# Designing a minibinder for a YbhB/YbcL family protein

The target is a YbhB/YbcL family Raf kinase inhibitor-like protein.

Target sequence: MVEMKIESNSFIANAFMPAKFSCEGQEVNPELMISDIPKEAKFLALIMDDPDAPNETFIHWIVWNIKTEGSKKTIPENSVPGTQGKNSAGKTGYIGPCPPTGTHRYYFKVFALKEKLLLRDGTARKELEEALQGKTIAKAQLMGKYTRR

Starting minibinder: HRERARRLEDPAVLEREFRRALAEARRTSARLRRLAELVPPSPRRRFVETLLAFIAAQGRGARTPRGRRNFVEYYLELEEELARLVAEMEEAAR

The two are predicted to dock like this:
Amino acid sequence: MVEMKIESNSFIANAFMPAKFSCEGQEVNPELMISDIPKEAKFLALIMDDPDAPNETFIHWIVWNIKTEGSKKTIPENSVPGTQGKNSAGKTGYIGPCPPTGTHRYYFKVFALKEKLLLRDGTARKELEEALQGKTIAKAQLMGKYTRR
Amino acid sequence: HRERARRLEDPAVLEREFRRALAEARRTSARLRRLAELVPPSPRRRFVETLLAFIAAQGRGARTPRGRRNFVEYYLELEEELARLVAEMEEAAR
């Protein structure tokens, strides 16, 4: 059985992310390629987070209502692929890796859904996760590492 | 770190060190934010702004003794870098 996948042309899974996507570069989202999306899934949601942050998991990016393109979806670099919510800096959209010390892991978690989510702009992670319960029909994740120079 | 970790097990010591670290972090962040506003938009200005956002988030998340110890250690590791950034932004703002 083939399961949904998420990959990037910009870094290999579990390897280091280019500085381009971090606070030390352009601070734009990388290209992401999602494949083997279930036929029934018409939308994706995405959560990018850093569980290695000292106190709480830091939310770098949340997006929902990303329309699928058949069994695949490419999210271009530096793009707004759906409705964006509030990250842990209190801003809407993508904020790049910026680990204060050491190497942190950054997870791009994608969720496939049959239906559009009815969430207001600026929704935070908790509200999105609650909306995903019982509606997620497939998941995938991609991890990249980053260390500040 | 073992010695610092042992000292911070004392609730009174932890409270004092956390209050000091938080106050210093907030003071330095405010100064950097004001200085950054005087510098034209640049990758370096954005780096400062992003780093300050991470510091603020970690301060807001420091609600338990463990979280407060984490913040104290986190701030101490950044202290010299923040001082260098203040000097850098002061020069850039002239």

All structures and effects on binding described here come from computer predictions and have not been measured.

## Phe54Arg/Arg66His

What happens when the binder takes Phe54Arg in helix 3 and Arg66His in helix 4? The pair is predicted to be very harmful, leaving no reliable binding pose. Binder Phe54 packs against the target's Phe58, His60 and Cys98, whereas binder Arg66 has no steady contact. Putting a charge on that largely nonpolar patch is the likelier cause, though the changes are not tested separately.

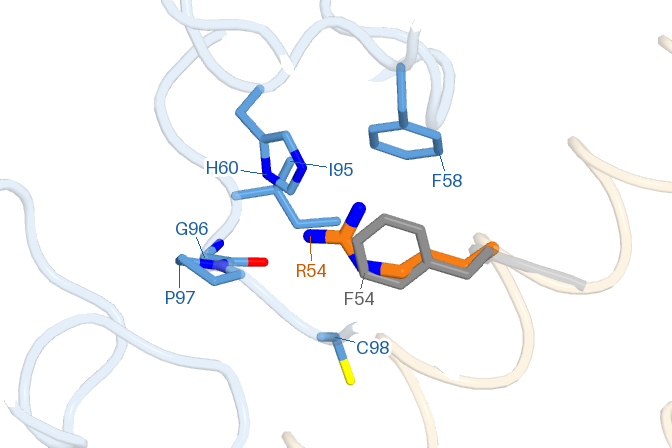
Phe54Arg, laid onto the earlier pose near target Phe58, His60 and Cys98, with the old side chain gray, the new one orange and target residues blue. Dashes in these pictures mark polar contacts in a single prediction; only those that persist from model to model count as bonds in the text.

## Leu78Glu

How does Leu78Glu, in the binder's loop after helix 4, fare? It is computed to be unfavorable, and the pose becomes uncertain. The leucine rests on the target's Pro100, whose nonpolar ring probably offers a carboxylate nothing in return for the water it displaces.

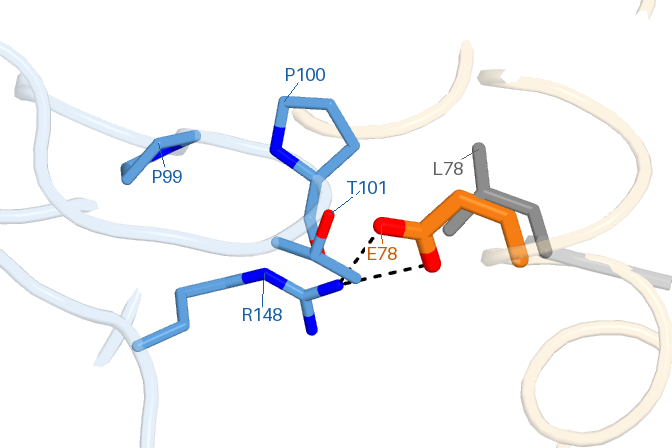
Leu78Glu beside target Pro99, Pro100, Thr101 and Arg148.

## Leu78Ile

And Leu78Ile at the same position? This change is predicted to be harmless, with no real gain. Isoleucine stays nonpolar but only grazes the target's Pro100 and Thr101, and binder Glu77 stops packing on Thr101. Perhaps in compensation, binder Ala53 meets target Ala89, and binder Phe54 reaches target Ala53 and Pro54. The starting sequence remains the best design so far.

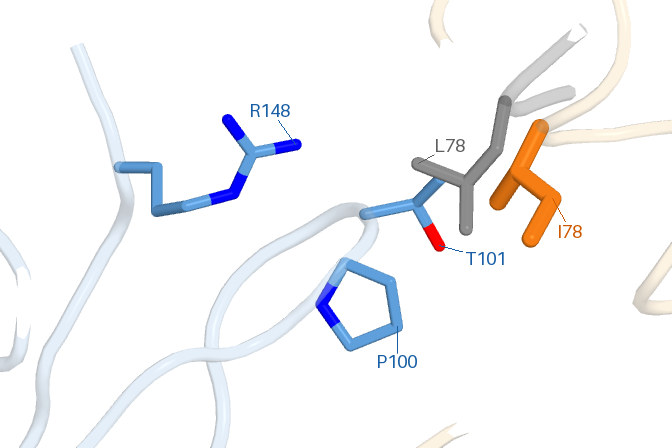
Leu78Ile beside target Pro100, Thr101 and Arg148.

## Ala57Leu/Gly67Pro

What do Ala57Leu in helix 3 and Gly67Pro in helix 4 do together? The computed effect is strongly unfavorable, with no dependable placement on the target. Binder Ala57 sits against target Phe58, and binder Gly67 brushes target Asn55. Leucine may be too large, or proline may distort the helix; this mutant cannot tell us which.

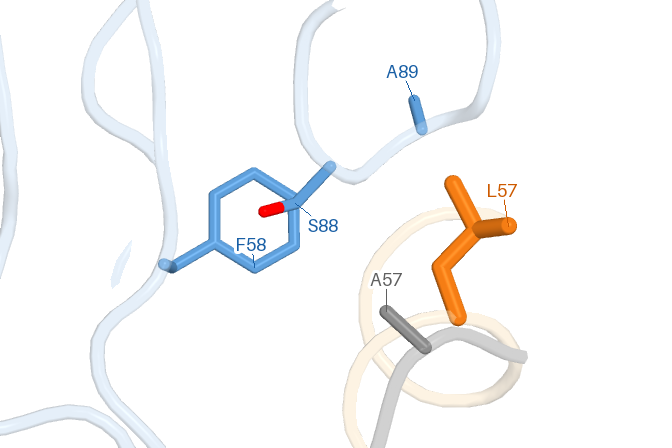
Ala57Leu beside target Phe58, Ser88 and Ala89.

## Ala57Arg

What about Ala57Arg by itself? The prediction is that it is harmful, and the complex is again poorly defined. Alanine's methyl group lets helix 3 lie close to the target's Phe58. Arginine, like leucine, is much larger, which suggests that room here is limited.

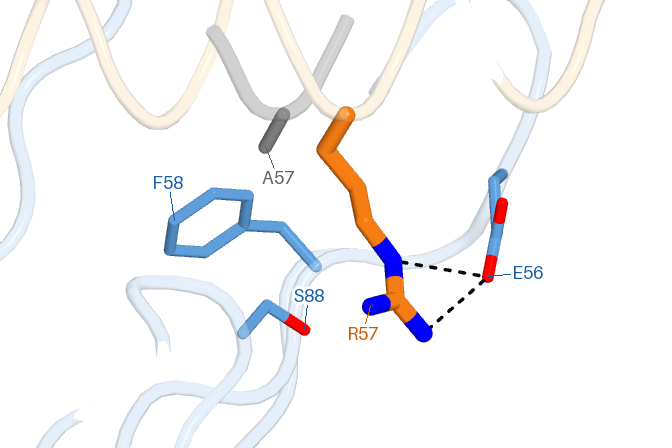
Ala57Arg beside target Glu56, Phe58 and Ser88.

## Gln58Glu

How does the binder respond to Gln58Glu in helix 3? The change is predicted to be severely harmful, and no convincing pose emerges. The glutamine packs on target Pro54 and hydrogen-bonds to the backbone of target Asn55. Glutamate has nearly the same shape, but its side chain cannot donate a hydrogen bond and brings negative charge near target Glu56. Either could explain the loss.

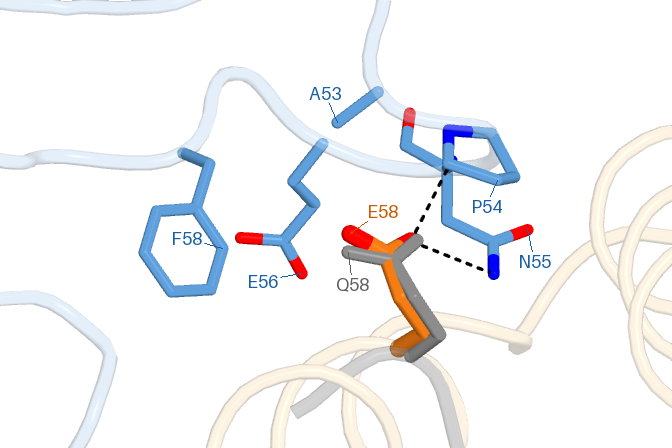
Gln58Glu beside target Ala53, Pro54, Asn55, Glu56 and Phe58.

## Leu51Tyr/Glu81Tyr

What follows from Leu51Tyr in helix 3 with Glu81Tyr in helix 5? Together they are computed to be unfavorable, leaving the binder's position in doubt. Binder Leu51 lightly touches target Cys98 and Arg148, while binder Glu81 forms a salt bridge with that arginine. Tyrosine cannot keep the bridge and may be too bulky at position 51, so either change could be responsible.

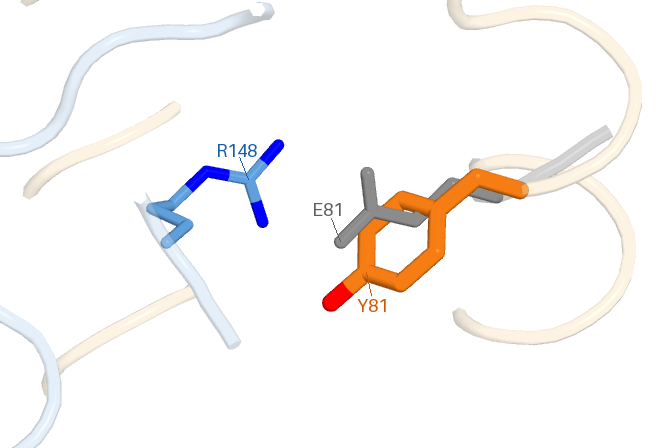
Glu81Tyr, laid onto the earlier pose beside target Arg148.

## Gly61Lys

What does Gly61Lys do at the end of helix 3? It is predicted to be very harmful, with no trustworthy model of the complex. The glycine skims the target's Asn55 and Glu56. Although lysine could in principle pair with that glutamate, it may not fit, or the backbone may need glycine's freedom to turn.

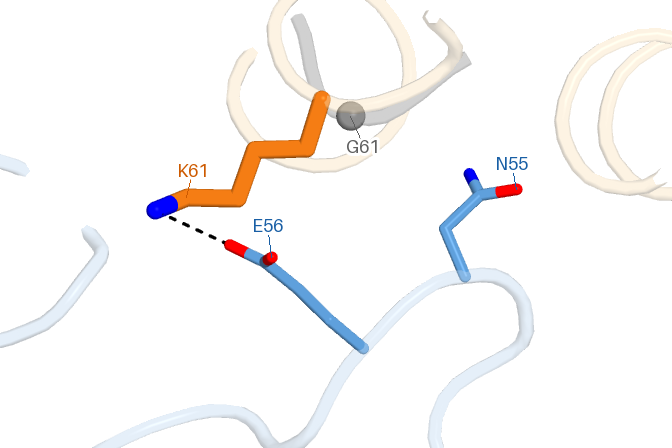
Gly61Lys beside target Asn55 and Glu56.

## Ala62Asn/Leu78Tyr

How do the loop changes Ala62Asn and Leu78Tyr combine? This mutant is computed to be highly unfavorable and finds no clear binding arrangement. Binder Ala62 just reaches target Asn55, and binder Leu78 lies on target Pro100. Both replacements are larger and more polar, so crowding at either site is plausible.

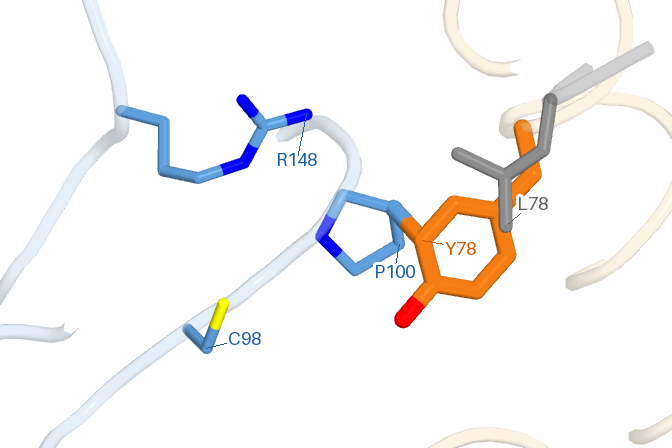
Leu78Tyr beside target Cys98, Pro100 and Arg148.

## Ala62Ile

And if the only change is Ala62Ile? A strongly harmful effect is predicted, again without a settled pose. The alanine's faint contact with target Asn55 hardly explains so large a loss. Both isoleucine and asparagine outgrow alanine, so the loop between helices 3 and 4 may need a small residue to hold its shape.

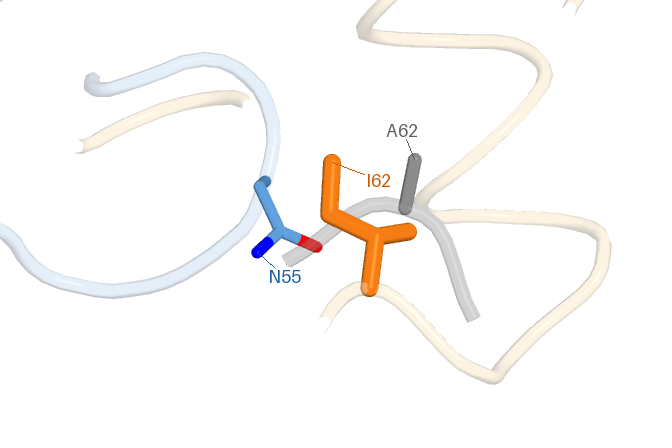
Ala62Ile beside target Asn55.

## Glu77Pro

What comes of Glu77Pro, in the loop after helix 4? It is predicted to be helpful and becomes the best design so far. The glutamate packs on and hydrogen-bonds to target Thr101, while proline makes no steady contact.

Elsewhere, binder Leu51 now packs on target Pro100, binder Phe54 meets target Ala53, and binder Gln58 bonds to the backbone of target Glu56. Binder Asn70 loses its bond to the backbone of target Pro54. Proline restricts the backbone and may thereby reseat the neighboring helices.

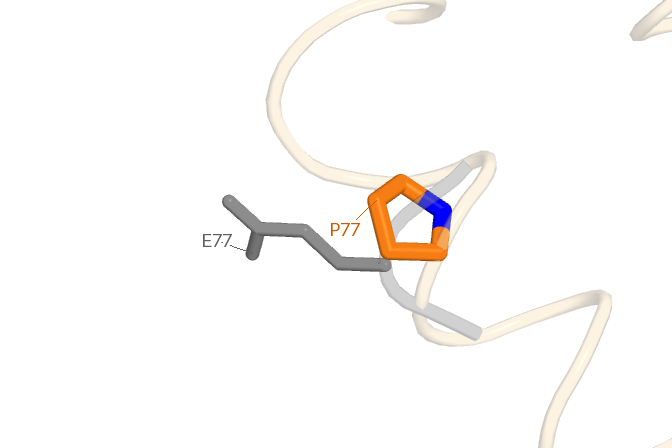
Glu77Pro, with the old binder laid onto the new pose and no target residue close enough to draw.

## Tyr74Met

With Pro77 in place, what does Tyr74Met do in helix 4? The change is computed to be strongly favorable and is carried forward. The tyrosine, which touched target Pro54 and Pro100 in the starting design, has no steady contact in the Pro77 design. Methionine packs on both prolines, and binder Asn70 regains its hydrogen bonds to target Asn55 and the Pro54 backbone. A flexible nonpolar chain probably fits here better than a rigid ring.

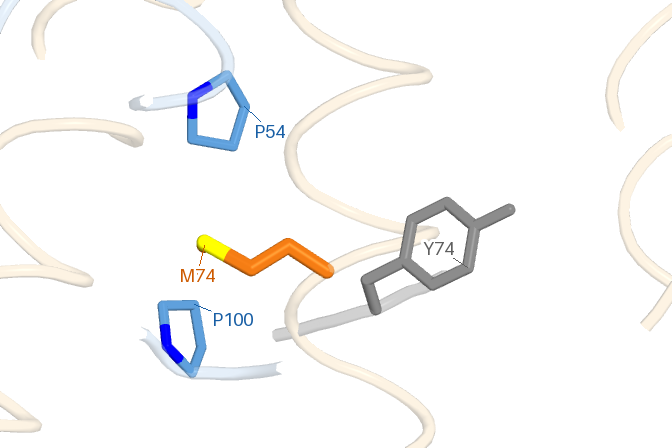
Tyr74Met beside target Pro54 and Pro100.

## Val72Ala/Leu78Ile

What happens on adding Val72Ala in helix 4 and Leu78Ile in the following loop? The pair is predicted to be helpful, and both join Met74 and Pro77 in the best design so far. Binder position 72 has no steady target contact before or after, and Ile78 packs on target Pro100 as leucine did. Binder Pro77 now touches target Thr101, while binder Phe47 leaves target Arg148. Leu78Ile alone made little difference in the starting design, but its surroundings have since changed, so neither change can claim the gain.

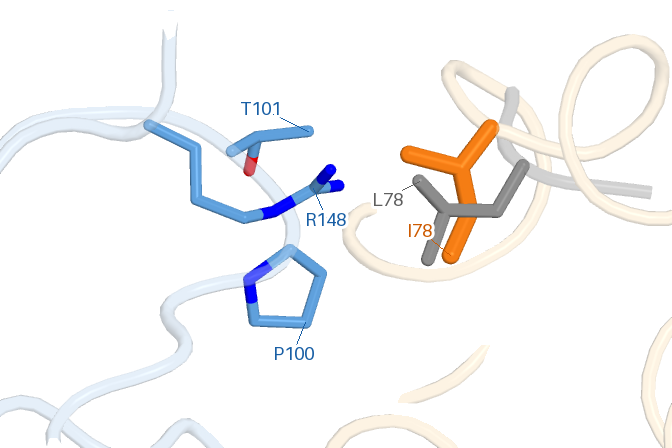
Leu78Ile beside target Pro100, Thr101 and Arg148.

## Leu51Met/Arg60Ser

How do Leu51Met and Arg60Ser, both in helix 3, affect this design? They are computed to be unfavorable and are not kept. Met51 preserves leucine's packing on target Cys98 and Pro100 and reaches target Arg148, as binder Phe47 now does again. However, Ser60 lacks the arginine's hydrogen bond to the backbone of target Ser88, and binder Arg46 loses its salt bridge with target Glu27. These polar losses may outweigh the added packing, though the two changes cannot be separated.

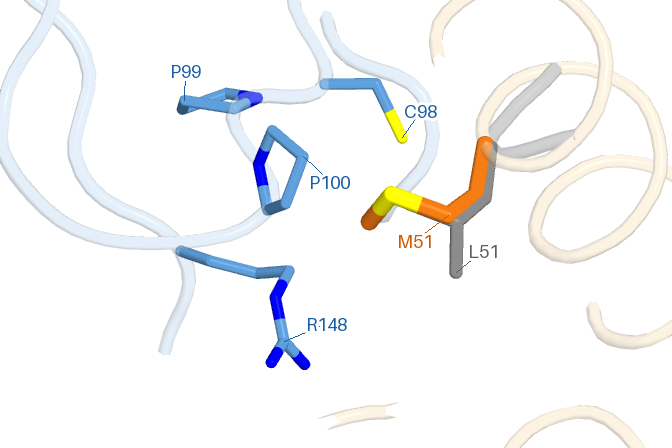
Leu51Met beside target Cys98, Pro99, Pro100 and Arg148.

## Phe71Ile

What is the effect of Phe71Ile in helix 4? It is predicted to be harmful. Both side chains only brush target Asn55, yet binder Ala53 loses its contact with target Ala89, and binder Arg60 its bond to target Ser88. The phenylalanine may brace helix 3 from within the binder.

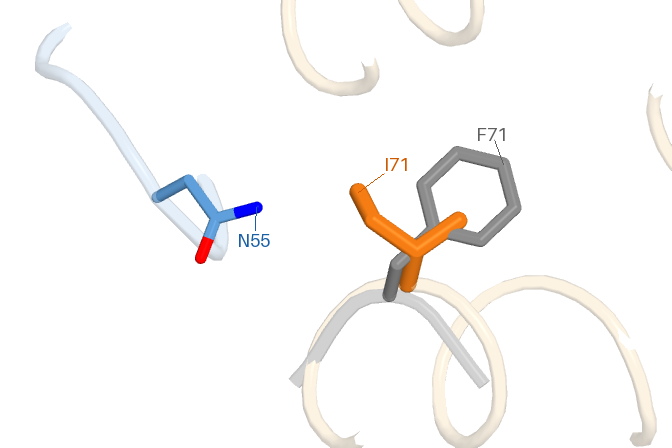
Phe71Ile beside target Asn55.

## Met74Ser

How does Met74Ser compare with the best design so far? The computed result is strongly unfavorable. Serine still touches target Pro100 but loses target Pro54, despite renewed packing between binder Phe47 and target Arg148. Taken with the tyrosine result, this suggests that the site needs both length and flexibility to span the prolines.

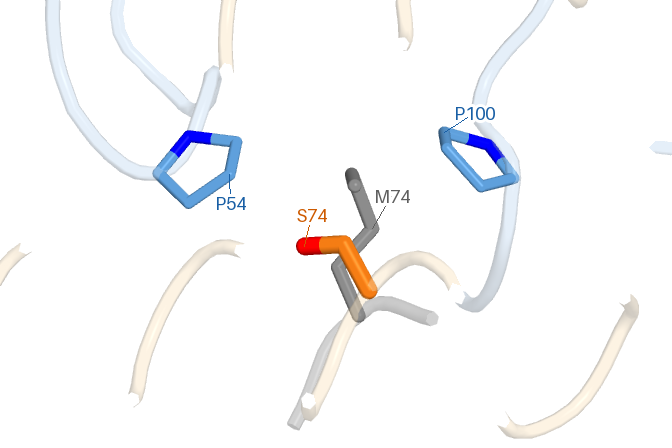
Met74Ser beside target Pro54 and Pro100.

## The final design

The best design overall carries Val72Ala/Tyr74Met/Glu77Pro/Leu78Ile. It is predicted to be far more favorable than the start, with a confidently modelled interface.

Final sequence: HRERARRLEDPAVLEREFRRALAEARRTSARLRRLAELVPPSPRRRFVETLLAFIAAQGRGARTPRGRRNFAEMYLPIEEELARLVAEMEEAAR

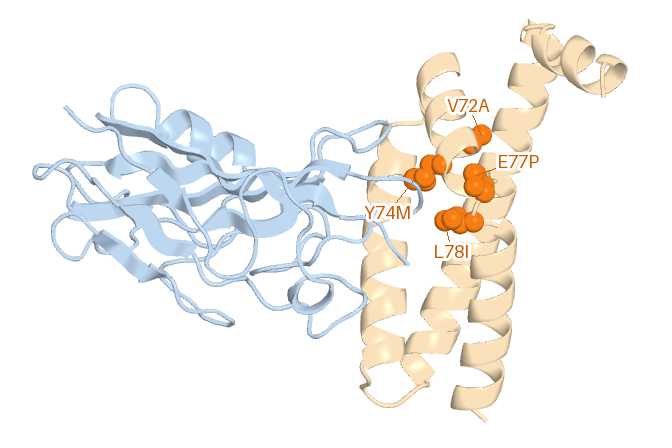
The whole final complex, with the target pale blue, the binder pale orange and the side chains that differ from the start as orange spheres.

## What this target wants from a binder

The predictions favor nonpolar packing on a site made mostly of loops. Binder Phe54 covers target Ala53, Pro54, Phe58 and Pro100, with a small Ala57 alongside. Binder Phe47, Thr50 and Leu51 gather around target Cys98. A long, flexible Met74 spans target Pro54 and Pro100, and leucine or isoleucine suits binder position 78. Proline is favored at binder position 77 and phenylalanine at 71, probably for their effects on the binder's shape.

Polar contacts surround this packing. The amides of binder Gln58 and Asn70 bond to the target's Pro54 to Glu56 loop, and binder Arg60 reaches the backbone of target Ser88. Salt bridges join binder Arg46 to target Glu27 and binder Glu81 to target Arg148. Among these positions, only Gln58 is tested alone.

The predictions argue against negative charge at binder positions 58 and 78, large side chains at 57, 61 and 62, and a short polar residue at 74. Arginine at 54, proline at 67, serine at 60 and tyrosine at 51, 78 or 81 also look risky, although that evidence comes only from paired changes.